# A helical minibinder against a PemK/MazF family toxin

The starting design was a 68-residue minibinder that laid its second and third helices against a type II toxin-antitoxin system PemK/MazF family toxin from Pseudomonadota.

Target: MKRGEVYRYNYLWGHEAERGEESGRKIRRVCLMMEVNGWLYLFPISSRVPRPAEPGTERIYEIIPETERRRVGLGADKTSHLVLDDYNRVRPDELYDFESTTPVGTFSSRFLEKVARRFLEAMRERRPIAGLSRR

Starting binder: DEEIERLEELLNRFKELAPKAGDNPEAKKEYEEVAEEIFDRASEGFKKGVSSERFKSIIFYFPIIYEQ

Folding the sequences together gives this model.
Amino acid sequence: MKRGEVYRYNYLWGHEAERGEESGRKIRRVCLMMEVNGWLYLFPISSRVPRPAEPGTERIYEIIPETERRRVGLGADKTSHLVLDDYNRVRPDELYDFESTTPVGTFSSRFLEKVARRFLEAMRERRPIAGLSRR
Amino acid sequence: DEEIERLEELLNRFKELAPKAGDNPEAKKEYEEVAEEIFDRASEGFKKGVSSERFKSIIFYFPIIYEQ
């Protein structure tokens, strides 16, 4: 598993978990962004970005360009977002919520650099992130 | 690469200071200064076009532990 690989995964959003949900509502594409202290960090891809819980705040995401959508099997005629303020993390030996451990594609290094910049700037501004540990 | 090594040193120092920053004003001051230095050096790396896997690993790693 490498940075930028996209997988089909049962993603659970922070707002769903706060309502007591214990599994994601559907399989969606997620991007593996990094490994920190033995945890793999998975960020969701969505055609819609969920509204923020607090009015007046904005979600953090990067619009996925058409060329990058083609790399990961997304439709060319549909806007997609890589959401950066919500994640699931998993242990490498506990991949139970993956539909497959074969990636559906990989984002380019150029796109990942753009994502890294957006993420770094957001965190410098102390933007909140919803993180979940999954099994 | 000398700049990547410096970032790694700063990251290690940040990790050392994090548990102390809540209780020690001097540690908190250094913690904040180290974090700002990491952000500044990361921004410079982007401006210079640094794209190594070591650099990217730091850039994704640091914000996660900064939030924790």

Binder F39, F46, I59 and P63 covered a target helix bearing A116, F119, L120 and M123, while F60, Y61 and I64 reached strand residues including M34, V36 and Y41. Binder E36 and D40 formed salt bridges with target R124, and E53 formed one with target R3. All structures here were modelled, so every effect on binding is a prediction.

## 1. P63R

Binder P63, in helix 3, rested on target F119, L120 and M123. Arginine left predicted affinity about the same, and the baseline stood. It gave up L120 but reached I129 and hydrogen-bonded to the R127 backbone, perhaps an even trade.

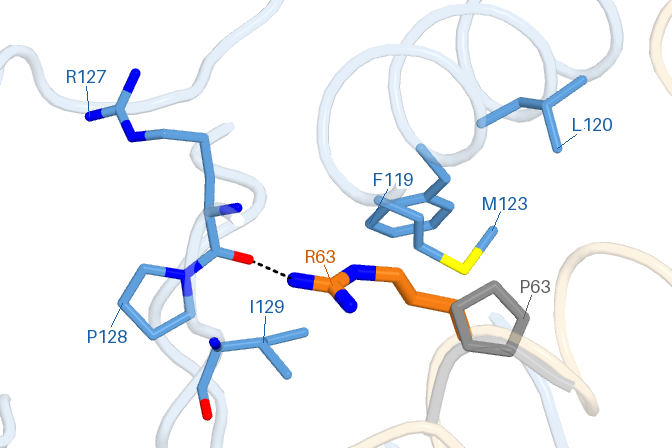
P63R beside target F119, L120, M123 and R127, with the old side chain gray, the new one orange and target residues blue. In every panel, a dashed line is a polar contact in that particular model; only those that persist from model to model count as bonds in the text.

## 2. I64V

Binder I64, in helix 3, contacted target M34, Y41 and F119. The valine mutant underperformed badly in silico and was dropped. Shorter by one carbon, it retained only Y41, suggesting that reach mattered in this baseline.

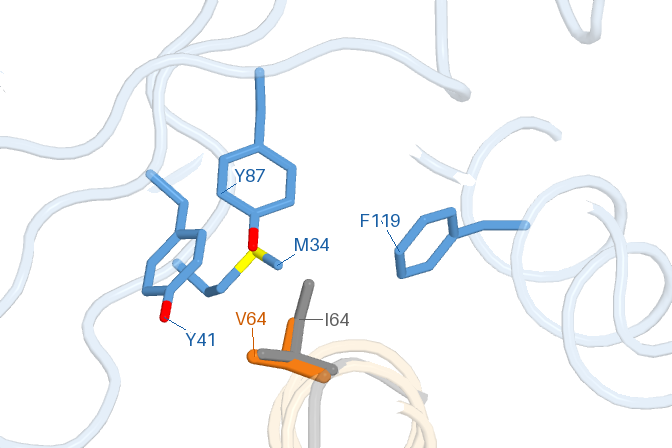
I64V with target M34, Y41, Y87 and F119.

## 3. F39H

From helix 2, binder F39 lay across target L120, M123 and R124. Histidine made the design far less likely to bind, by the model, and was rejected. No reliable pose emerged; the smaller, polar ring probably suited this greasy surface poorly.

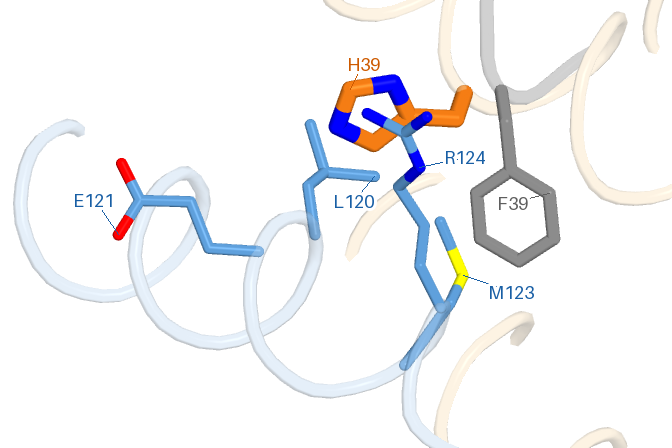
F39H with target L120, M123 and R124.

## 4. F46Y/Q68Y

Binder F46, in helix 2, covered target A116, R117 and L120, while terminal Q68 grazed Y41, Y87 and R89. Predicted affinity fell sharply, and neither change was kept. Y46 lay against E113 and R117, and Y68 only brushed R126. The added hydroxyl may have displaced ring 46 from its nonpolar site, though neither change was tested alone.

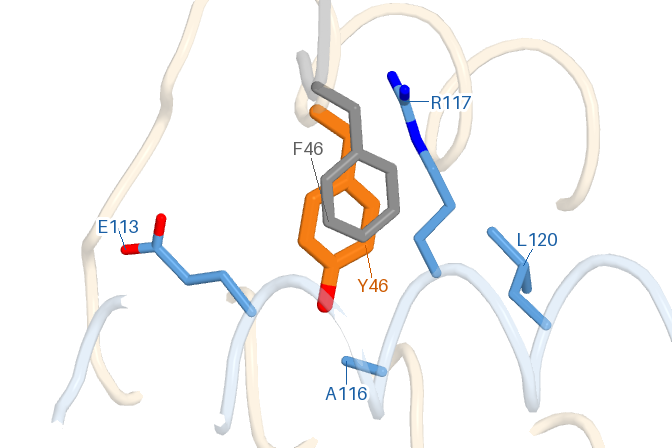
F46Y with target E113, A116, R117 and L120.

## 5. E36I/E53R

Binder E36 in helix 2 and E53 in helix 3 paired with target R124 and R3, respectively. The modelled interaction got much weaker, so both glutamates stayed. Both salt bridges vanished, and R53 found no stable partner. Repulsion from R3 was plausible, but the two effects could not be separated.

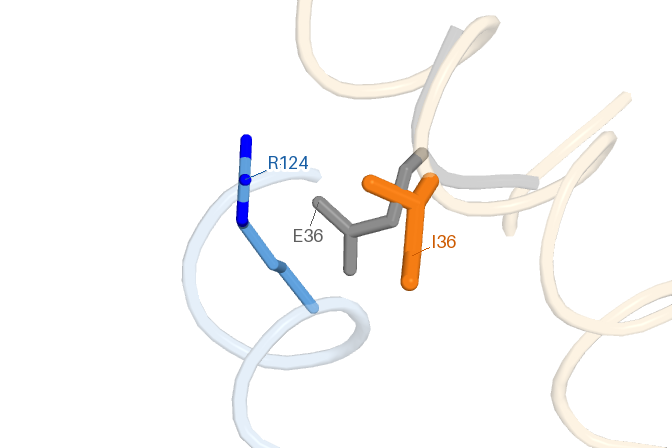
E36I with target R124.

## 6. D40G

Binder D40, in helix 2, also paired with target R124. Glycine was predicted to diminish binding greatly and was discarded. It scarcely met R124. Losing the negative charge may have hurt, as may glycine's tendency to loosen helices.

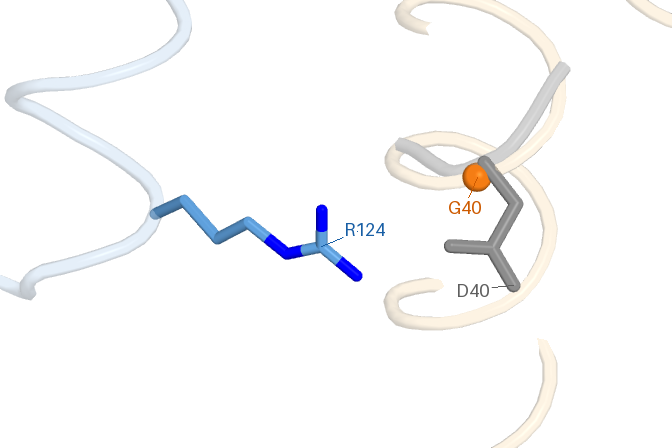
D40G with target R124.

## 7. K56L

Binder K56, in helix 3, hydrogen-bonded to target S109. The leucine mutant outperformed the baseline in silico and replaced it. L56 nestled against R3 and E113, and binder S51 gained a hydrogen bond to E113. Leucine probably suited the aliphatic stems of those target residues while removing a positive charge near R3.

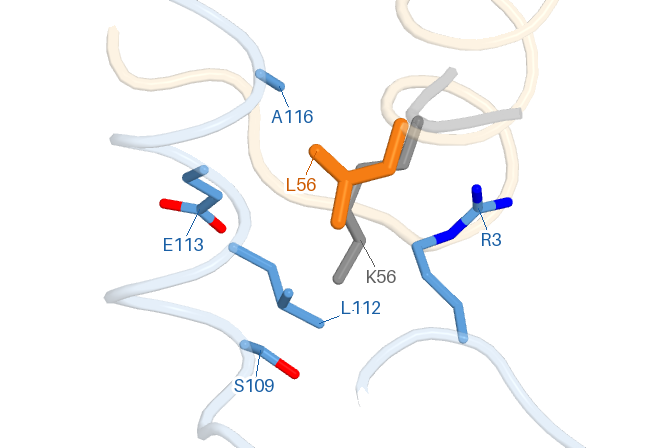
K56L with target R3, S109, L112 and E113.

## 8. F60L

Binder F60, in helix 3, touched target R3, M33, M34, V115, A116 and F119. With leucine, predicted affinity rose, and the change joined K56L. L60 no longer reached V115 or F119, but binder P63 regained L120 and Q68 hydrogen-bonded to Y41. A smaller hydrophobe may have let the helix settle more comfortably.

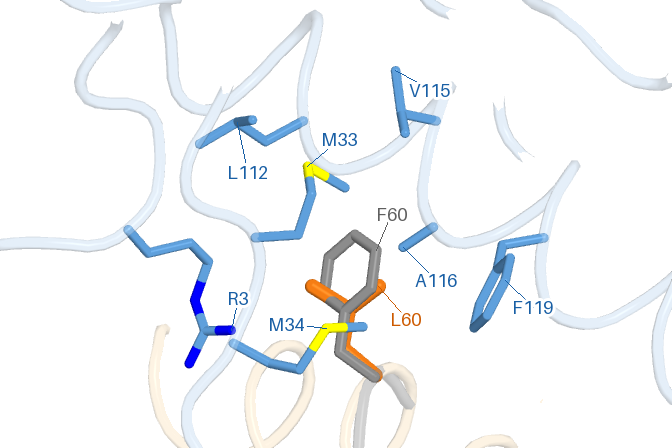
F60L with target R3, M33, M34, V115, A116 and F119.

## 9. F39V

Binder F39 still spanned target L120, M123 and R124. Valine made the modelled interaction far weaker and was rejected. It touched only R124, and the binder's E36 salt bridge disappeared. Together with histidine, this suggested a need for a large nonpolar side chain.

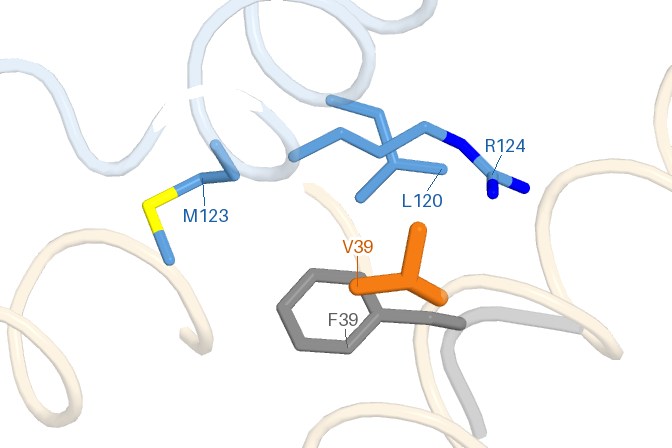
F39V with target L120, M123 and R124.

## 10. Y61E/P63S

In helix 3, binder Y61 leaned on target V36, and P63 on F119, L120 and M123. The pair was predicted to boost binding and entered the baseline. E61 kept V36 and S63 kept only F119, while binder F46 and F62 picked up L120 and I64 reached Y87. The helix may have reseated, but neither change could be credited alone, and replacing proline with arginine had not helped earlier.

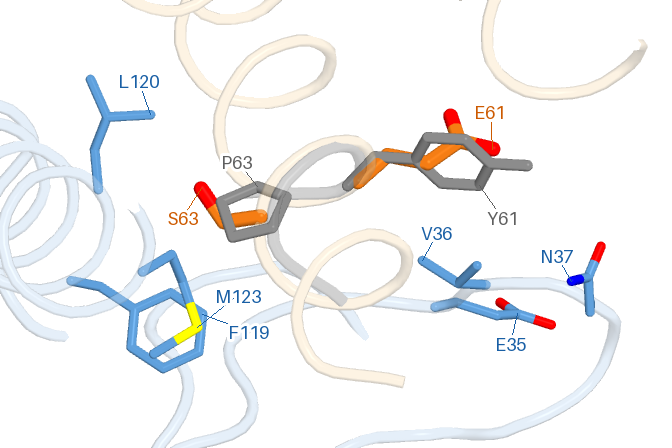
Y61E/P63S with target V36, F119, L120 and M123.

## 11. S57T

Binder S57, in helix 3, hydrogen-bonded to target R3. Threonine performed about equally in silico, so serine stayed. The bond survived, presumably because both residues offer a hydroxyl.

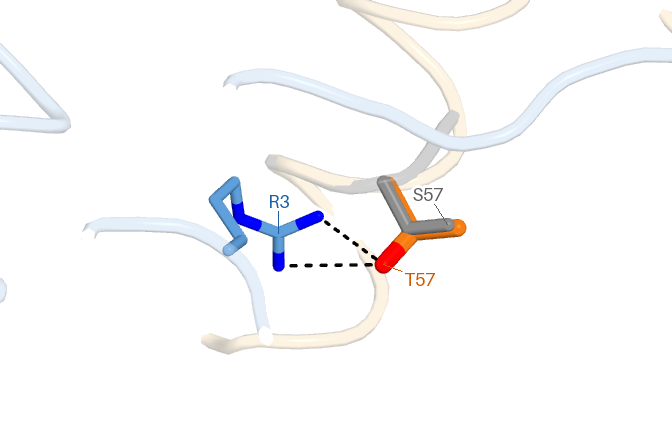
S57T with target R3.

## 12. F46L/L60E

Binder F46 covered target A116, R117 and L120, while L60 sat among R3, M33, M34 and A116. Predicted affinity dropped steeply, and the mutant was set aside. L46 held only R117. E60 formed a salt bridge with R3 but lost M33 and A116, and the hydrogen bonds from binder S51 and S57 vanished. Reduced hydrophobic cover, a partly buried charge or both could have been responsible.

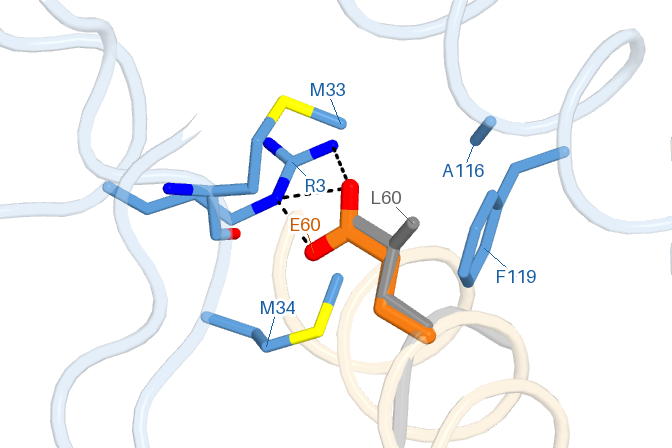
L60E with target R3, M33, M34 and A116.

## 13. D40E

Binder D40 retained its salt bridge to target R124. With glutamate, the design was about as likely to bind, by the model, and the baseline held. E40 hardly touched R124, so the earlier glycine penalty probably reflected charge or helix stability more than that particular bridge.

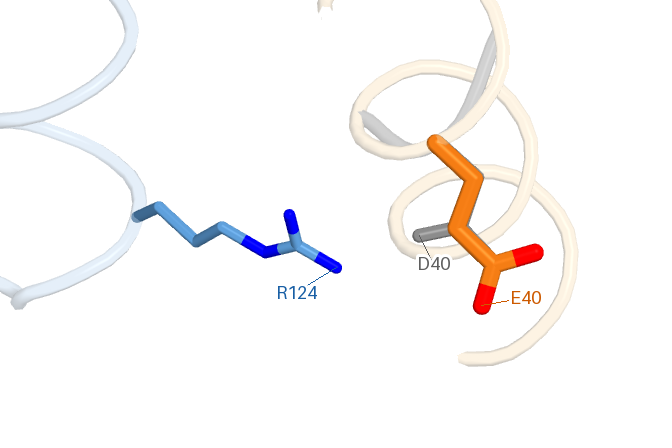
D40E with target R124.

## 14. I64V

Binder I64 now contacted target M34, V36, Y41, Y87 and F119. This time valine left the modelled interaction essentially unchanged, and isoleucine was retained. V64 kept all those partners except Y87. The intervening changes may have seated helix 3 so that a shorter side chain sufficed.

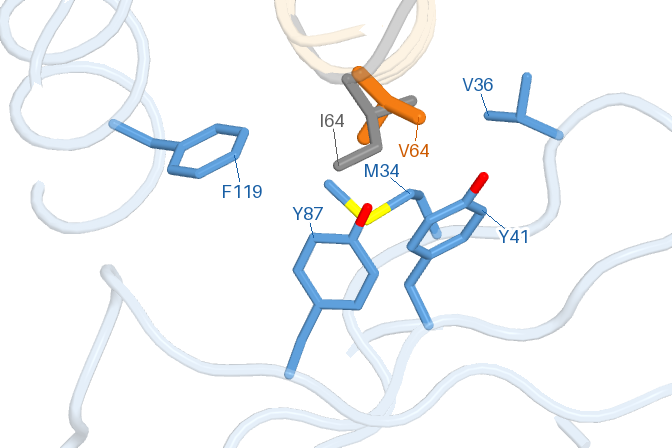
I64V with target M34, V36, Y41, Y87 and F119.

## 15. E67A

Binder E67, ending helix 3, hydrogen-bonded to target Y87 and lay against M123 and I129. Alanine had little effect on predicted affinity and was not adopted. Only the M123 contact remained, implying that the others contributed little.

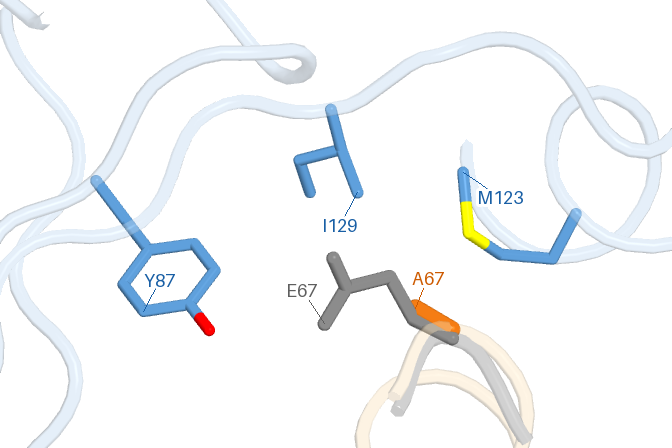
E67A with target Y87, M123 and I129.

## 16. E61T/Y66F

In helix 3, binder E61 touched target V36, while Y66 rested on M123 and R126 and hydrogen-bonded to the latter. The mutant roughly matched the baseline in silico and did not replace it. The packing persisted without the hydrogen bond, so neither the charge at 61 nor the hydroxyl at 66 appeared essential.

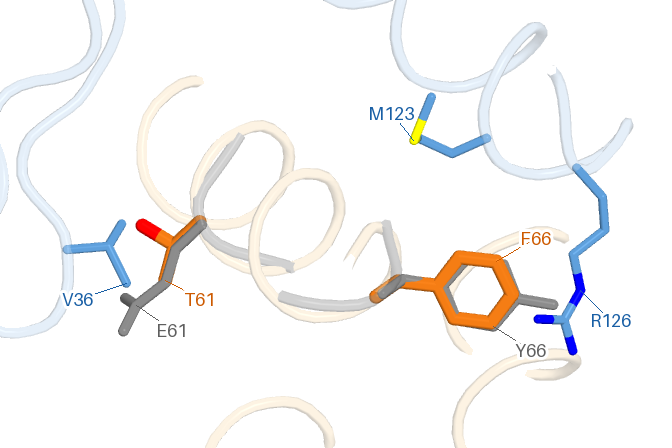
E61T/Y66F with target V36, M123 and R126.

## 17. E36R

Binder E36, in helix 2, formed a salt bridge with target R124. Reversing its charge left predicted binding about level, and glutamate stayed. R36 only skimmed R124, so the bridge seemed dispensable. This cast suspicion on E53R in mutant 5, although that had a different baseline and isoleucine at 36.

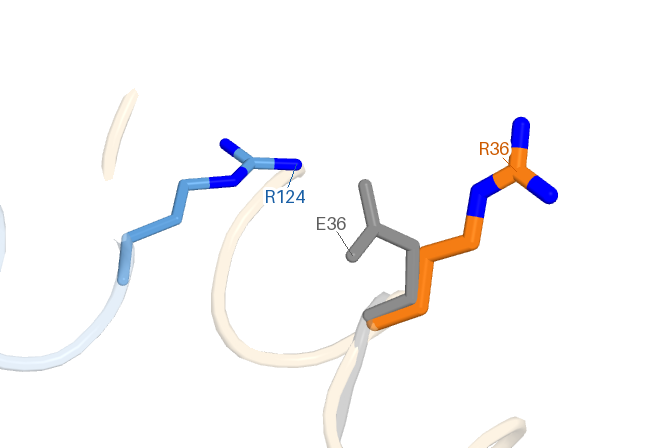
E36R with target R124.

## The final design

The best design carried K56L/F60L/Y61E/P63S. It far outperformed the start in silico, and its interface was modelled with confidence.

Final binder: DEEIERLEELLNRFKELAPKAGDNPEAKKEYEEVAEEIFDRASEGFKKGVSSERFLSIILEFSIIYEQ

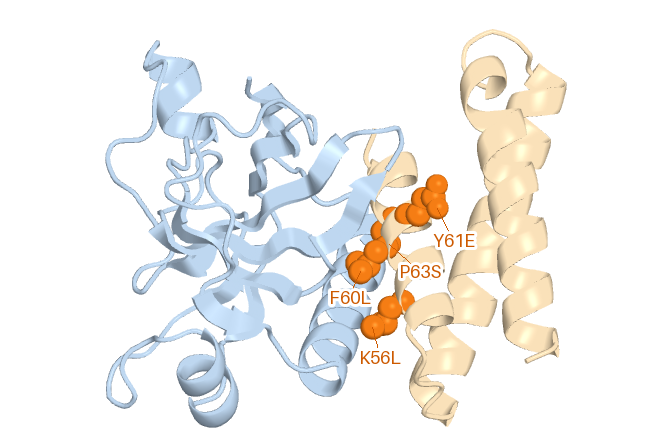
The final complex, with the target pale blue, the binder pale orange and side chains differing from the start as orange spheres.

## What the target wants

The predictions favored hydrophobic cover of the target helix from L112 to R124 and its neighboring strands. Binder position 39 needed a large nonpolar ring, and phenylalanine was the safest choice at 46, although it was only changed in pairs. Leucine was preferred at 56 and 60. Isoleucine at 64 suited both baselines in which it was challenged, whereas valine suited only the later one. E61 and S63 were favored as a pair.

Around this core, the predictions supported an acidic residue at 40 near target R124 and, less certainly, E53 and a hydroxyl at 57 near target R3. Binder positions 36, 61, 66 and 67 tolerated the loss of their charges or hydrogen bonds. The model argued against small or polar residues at 39 and glycine at 40. On the weaker evidence of paired changes, it also disfavored arginine at 53 and a charge at 60, even one that formed a salt bridge.